Mutating an antibody Fv against a DNA-binding helix-turn-helix protein

Target, a DNA-binding helix-turn-helix protein: MCETDLQMPNLGLRIKTQLVAHGYTQKDAAGVLGISEATLSNKITGKIKFRAEEIASLAYWLGVPSDGLLGLKPLEVA

Starting Fv, numbered sequentially along each chain: VH: QVQLQESGPGLVKPSETLSLTCTVSGFSVSGYSLHWVRQAPGKGLEWLGVIFPDGDTYYNTPFTSRLTISVDTSKNQFSLKLSSVTAADTAVYYCARLGGGAIDHWGQGTLVTVSS VL: EIVLTQSPDFQSVTPKEKVTITCRASQSVRIFLHWYQQKPDQSPKLLIKHATELASGIPSRFSGSGSGTDFTLTINSLEAEDAATYYCQQLQTLPFTFGQGTKLEIK

Nothing here was measured; every structure and every effect on binding was predicted.

Round 1 changed heavy-chain F to M at position 52, and predicted binding went down sharply. In CDR-H2, F52 had rested against target L13, K16 and V20, whereas the variant could not be placed reliably. A flexible methionine probably covered this largely nonpolar patch less well than a flat ring.

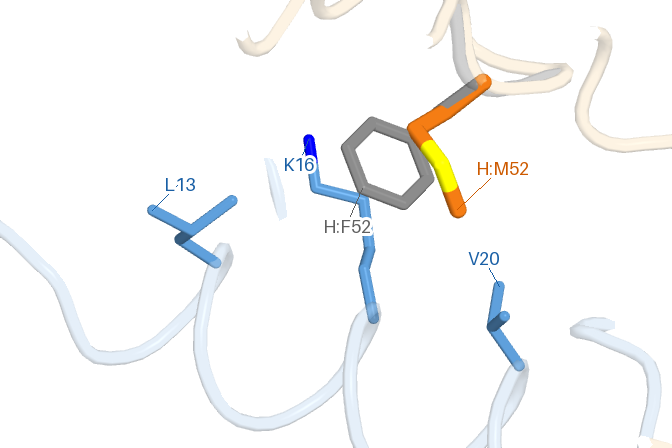
Heavy-chain F to M at position 52, overlaid on the parent pose, with the old side chain gray, the new one orange and target L13, K16 and V20 blue. These views use one predicted model apiece and draw its polar contacts as dashes; the text goes by what most predictions agree on, which may be fewer bonds.

For heavy-chain Y to F at position 58, in round 2, modelled binding was higher. Both rings lay against target L13, so removing the hydroxyl may have suited this CDR-H2 position to its hydrophobic neighbor. Light-chain S28 lost contact with target E76. The variant became the parent sequence.

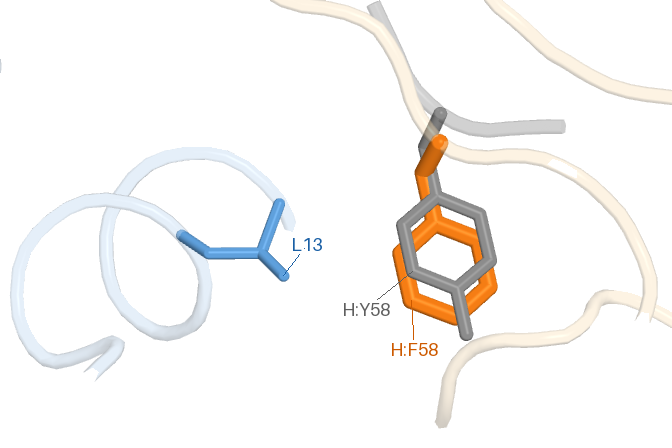
Heavy-chain Y to F at position 58, beside target L13.

In round 3, the variant with heavy-chain G to Y at position 101 was predicted to bind far less favorably than the parent sequence. This CDR-H3 glycine had only grazed target V20, A21, H22 and G23. No dependable pose emerged with tyrosine, suggesting too little room for a ring.

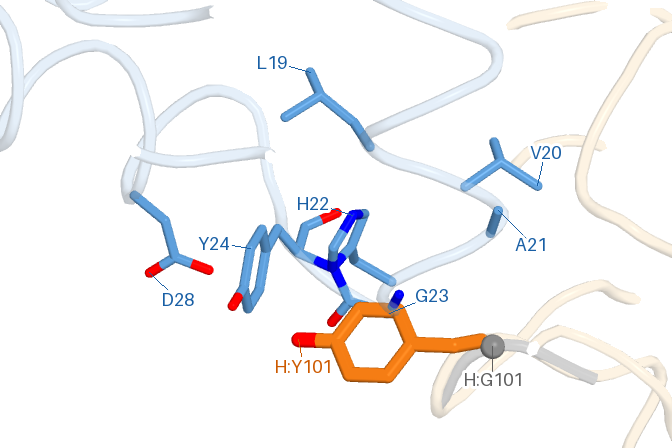
Heavy-chain G to Y at position 101, overlaid on the parent pose near target V20 through Y24.

Round 4, light-chain F to Y at position 32: predicted affinity weakened. The CDR-L1 ring still met target A21 and H22 and added a hydrogen bond to H22. However, light-chain H50, L91 and F96 lost their packing against target H22, A21 and V20, respectively.

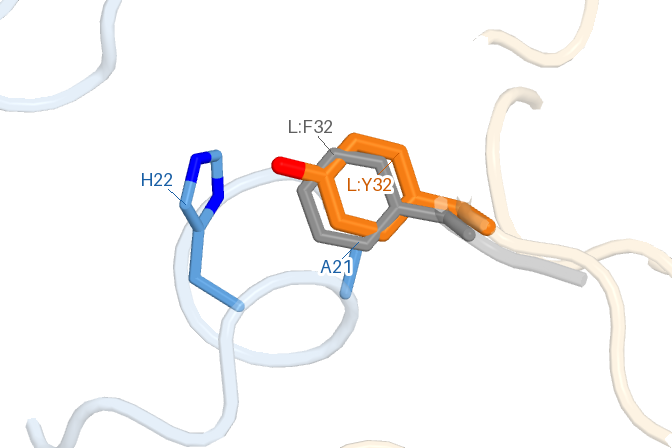
Light-chain F to Y at position 32, with target A21 and H22.

With heavy-chain D to L at position 54, in round 5, computed binding fell steeply. D54 in CDR-H2 had leaned on target K16 and formed a salt bridge with it. Leucine could not pair with that charge, which may explain why the variant's placement was uncertain.

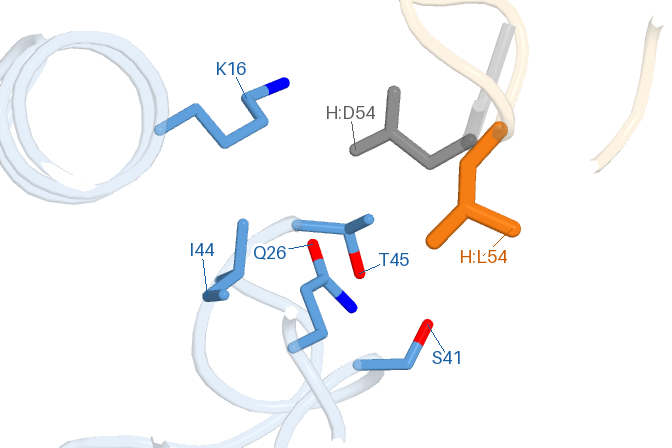
Heavy-chain D to L at position 54, overlaid on the parent pose near target K16, Q26 and S41.

For light-chain L to V at position 91, in round 6, predicted binding was higher. This CDR-L3 position kept its contact with target A21, and light-chain S28 regained target E76. The shorter valine perhaps fitted more easily against the target helix. The mutation was carried forward.

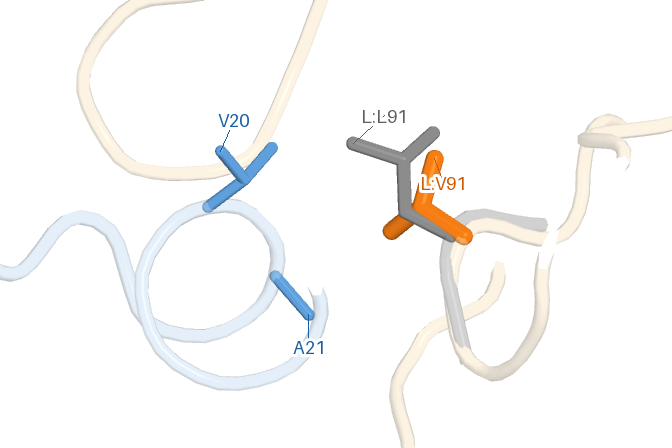
Light-chain L to V at position 91, with target V20 and A21.

Simulated in round 7, the variant with heavy-chain F to V at position 52 was expected to bind much less favorably than the parent sequence. It had no trustworthy pose. Although hydrophobic, valine was presumably too short to span target L13, K16 and V20 as the ring had.

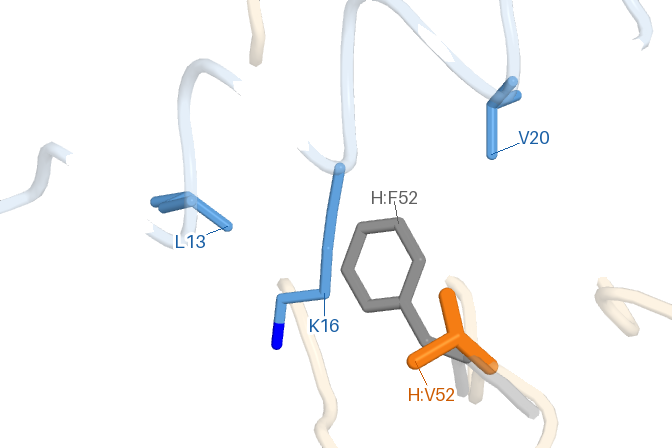
Heavy-chain F to V at position 52, overlaid on the parent pose near target L13, K16 and V20.

Round 8, light-chain H to W at position 50: modelled affinity weakened greatly. Tryptophan kept the CDR-L2 hydrogen bond to the backbone of target A21 and lay against target H22, so the contacts did not explain the loss. Its bulk may have been hard to accommodate.

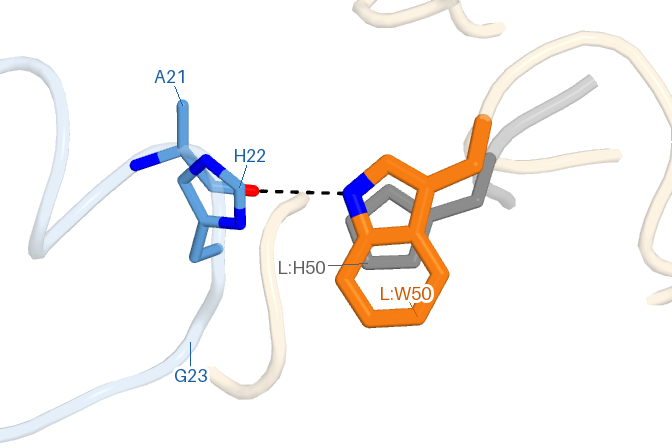
Light-chain H to W at position 50, with target A21, H22 and G23.

With heavy-chain G to D at position 31, in round 9, predicted binding stayed about the same. Neither residue made lasting contact with the target from this CDR-H1 site, so the added charge probably had little to act on. The parent sequence kept glycine.

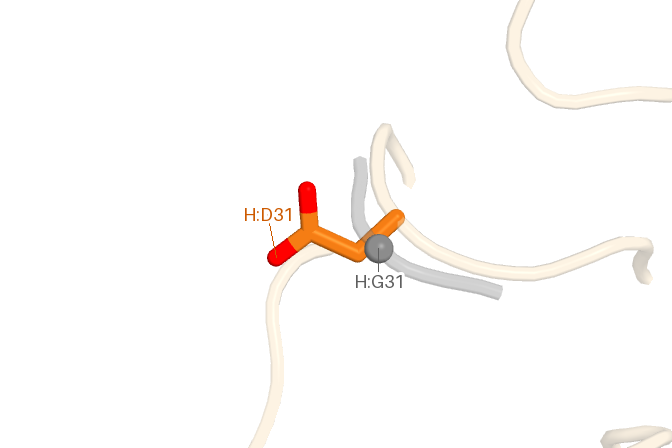
Heavy-chain G to D at position 31, with no target residue near enough to draw.

For light-chain L to R at position 94, in round 10, computed binding was far lower. The CDR-L3 leucine had nestled against target L13 and T17, and the variant found no reliable pose. Burying a long, charged side chain there was likely costly.

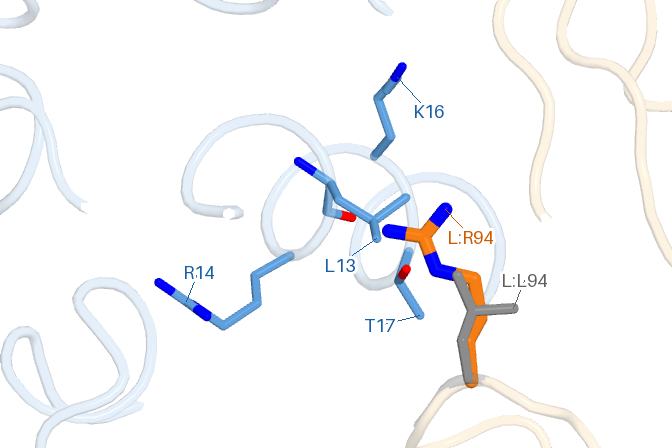
Light-chain L to R at position 94, overlaid on the parent pose near target L13, R14, K16 and T17.

Round 11 simulated light-chain F to Y at position 32 with light-chain V91 now present, and the variant was predicted to bind less favorably than the parent sequence. Tyrosine again touched target A21 and H22 and hydrogen-bonded to H22. This time no other contacts disappeared, so the packing lost in round 4 could not explain both results. Perhaps the new bond did not repay the cost of taking the hydroxyl out of water.

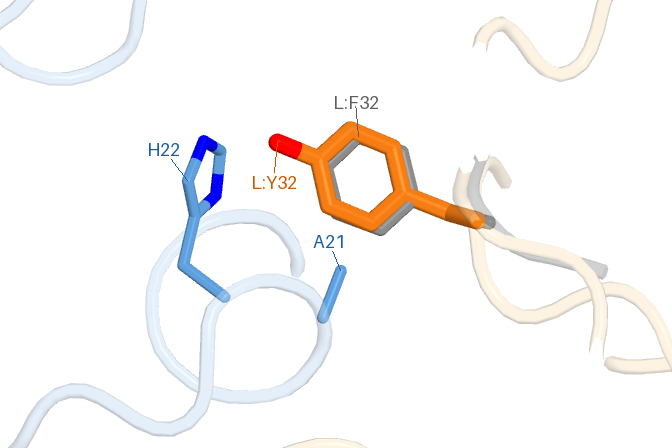
Light-chain F to Y at position 32, beside target A21 and H22.

Round 12, heavy-chain F to L at position 52 with heavy-chain G to N at position 100: predicted affinity dropped heavily. F52 had covered target L13, K16 and V20, while G100 in CDR-H3 had only brushed target G23. The variant's pose was unresolved. Losing the ring was a plausible cause, given rounds 1 and 7, but neither mutation was tested alone.

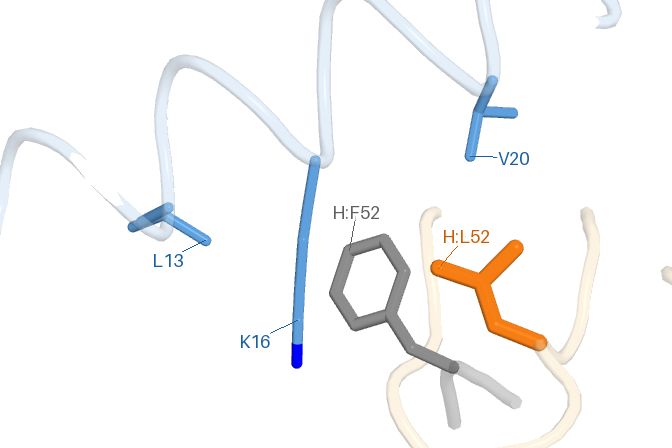
Heavy-chain F to L at position 52, with target L13, K16 and V20.

Round 13 combined heavy-chain P to T at position 53 with light-chain T to D at position 93, and modelled binding went up. Position 53 in CDR-H2 had no persistent target contact before or after, and position 93 in CDR-L3 only skimmed target T17 either way. The contacts did not explain the gain, and neither mutation could be credited separately. Both entered the parent sequence.

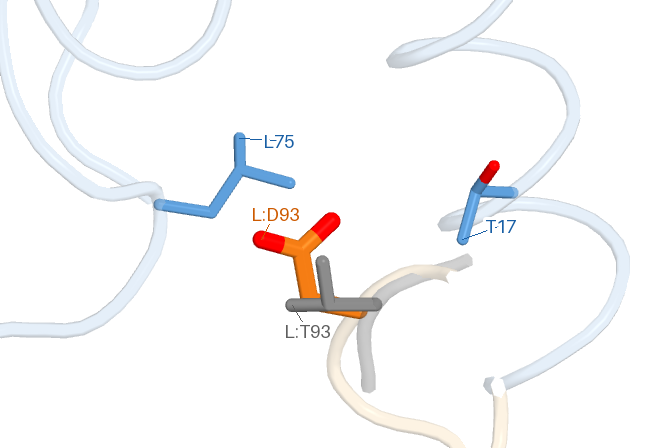
Light-chain T to D at position 93, with target T17 and L75.

For heavy-chain L to M at position 98 with light-chain F to Y at position 96, in round 14, predicted binding was much lower. Methionine preserved the CDR-H3 contact with target V20, but the CDR-L3 ring went from packing against target T17 and V20 to scarcely reaching them. That loosening may have mattered, though the two mutations were not separated.

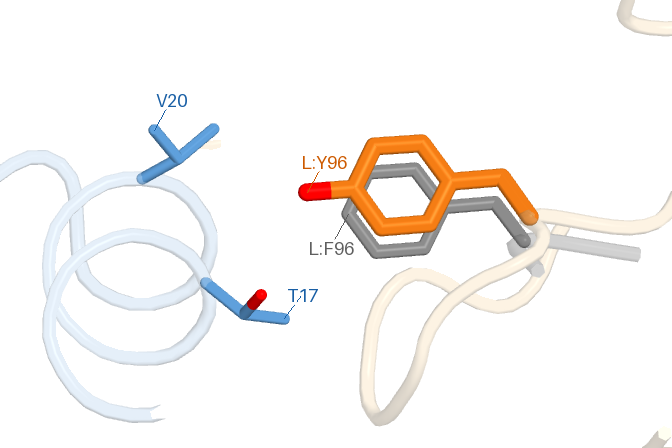
Light-chain F to Y at position 96, with target T17 and V20.

In round 15 simulations, the variant with heavy-chain D to Q at position 54 and heavy-chain G to L at position 100 was computed to bind far less favorably than the parent sequence. Q54 lay against target Q26 and hydrogen-bonded to it and to target S41, but the salt bridge to target K16 was gone. L100, like glycine, only grazed target G23. As in round 5, the missing charge was a likely cause, although L100 could have contributed.

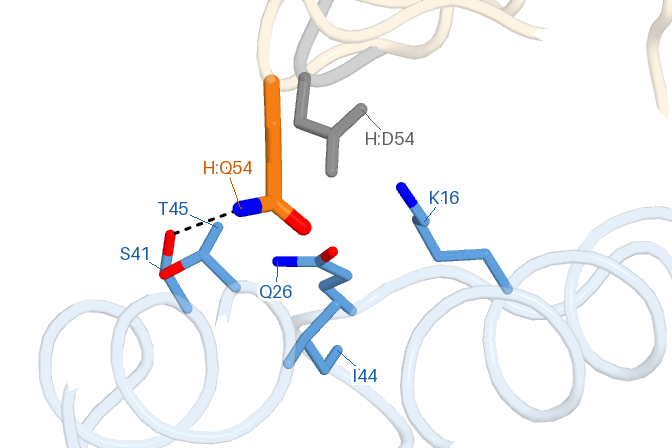
Heavy-chain D to Q at position 54, with target K16, Q26 and S41.

The best design came from round 13 and carried heavy-chain T53 and F58 and light-chain V91 and D93. It was predicted to bind far better than the start, with a confidently modelled interface.

Final Fv: VH: QVQLQESGPGLVKPSETLSLTCTVSGFSVSGYSLHWVRQAPGKGLEWLGVIFTDGDTFYNTPFTSRLTISVDTSKNQFSLKLSSVTAADTAVYYCARLGGGAIDHWGQGTLVTVSS VL: EIVLTQSPDFQSVTPKEKVTITCRASQSVRIFLHWYQQKPDQSPKLLIKHATELASGIPSRFSGSGSGTDFTLTINSLEAEDAATYYCQQVQDLPFTFGQGTKLEIK

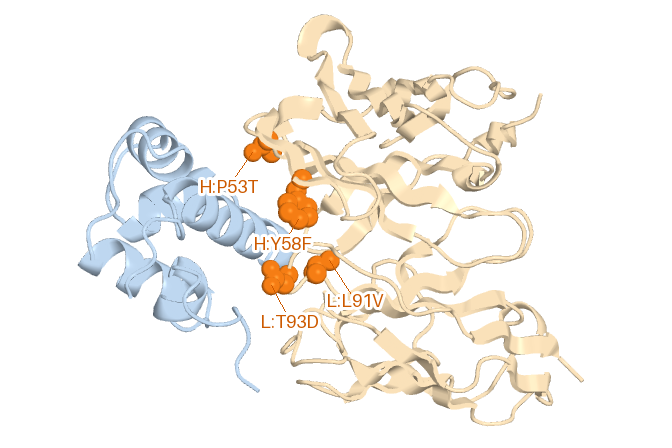
The whole final complex, with the target pale blue, the Fv pale orange and side chains that differ from the start as orange spheres.

Overall, the predictions favored nonpolar side chains along the target helix from L13 to H22. On the heavy chain, that meant the F52 ring across target L13, K16 and V20, with F58 on L13 and L98 on V20. On the light chain, it meant L94 on target L13 and T17, F96 on T17 and V20, a compact V91 on A21, and F32 on A21 and H22.

Around this core, the favored design paired acidic heavy-chain D54 and D56 with target K16. Hydrogen bonds ran from light-chain H50 to the target A21 backbone, from light-chain R30 to target Q18 and the L62 and G63 backbone, and from the light-chain Q92 backbone to target Q18. Of these Fv residues, D56, R30 and Q92 were never varied.

The predictions argued against removing the heavy-chain F52 ring or D54 charge, putting large rings at heavy-chain 101 or light-chain 50, and placing arginine at light-chain 94. They also preferred phenylalanine to tyrosine at heavy-chain 58 and light-chain 32, even where the hydroxyl added a hydrogen bond.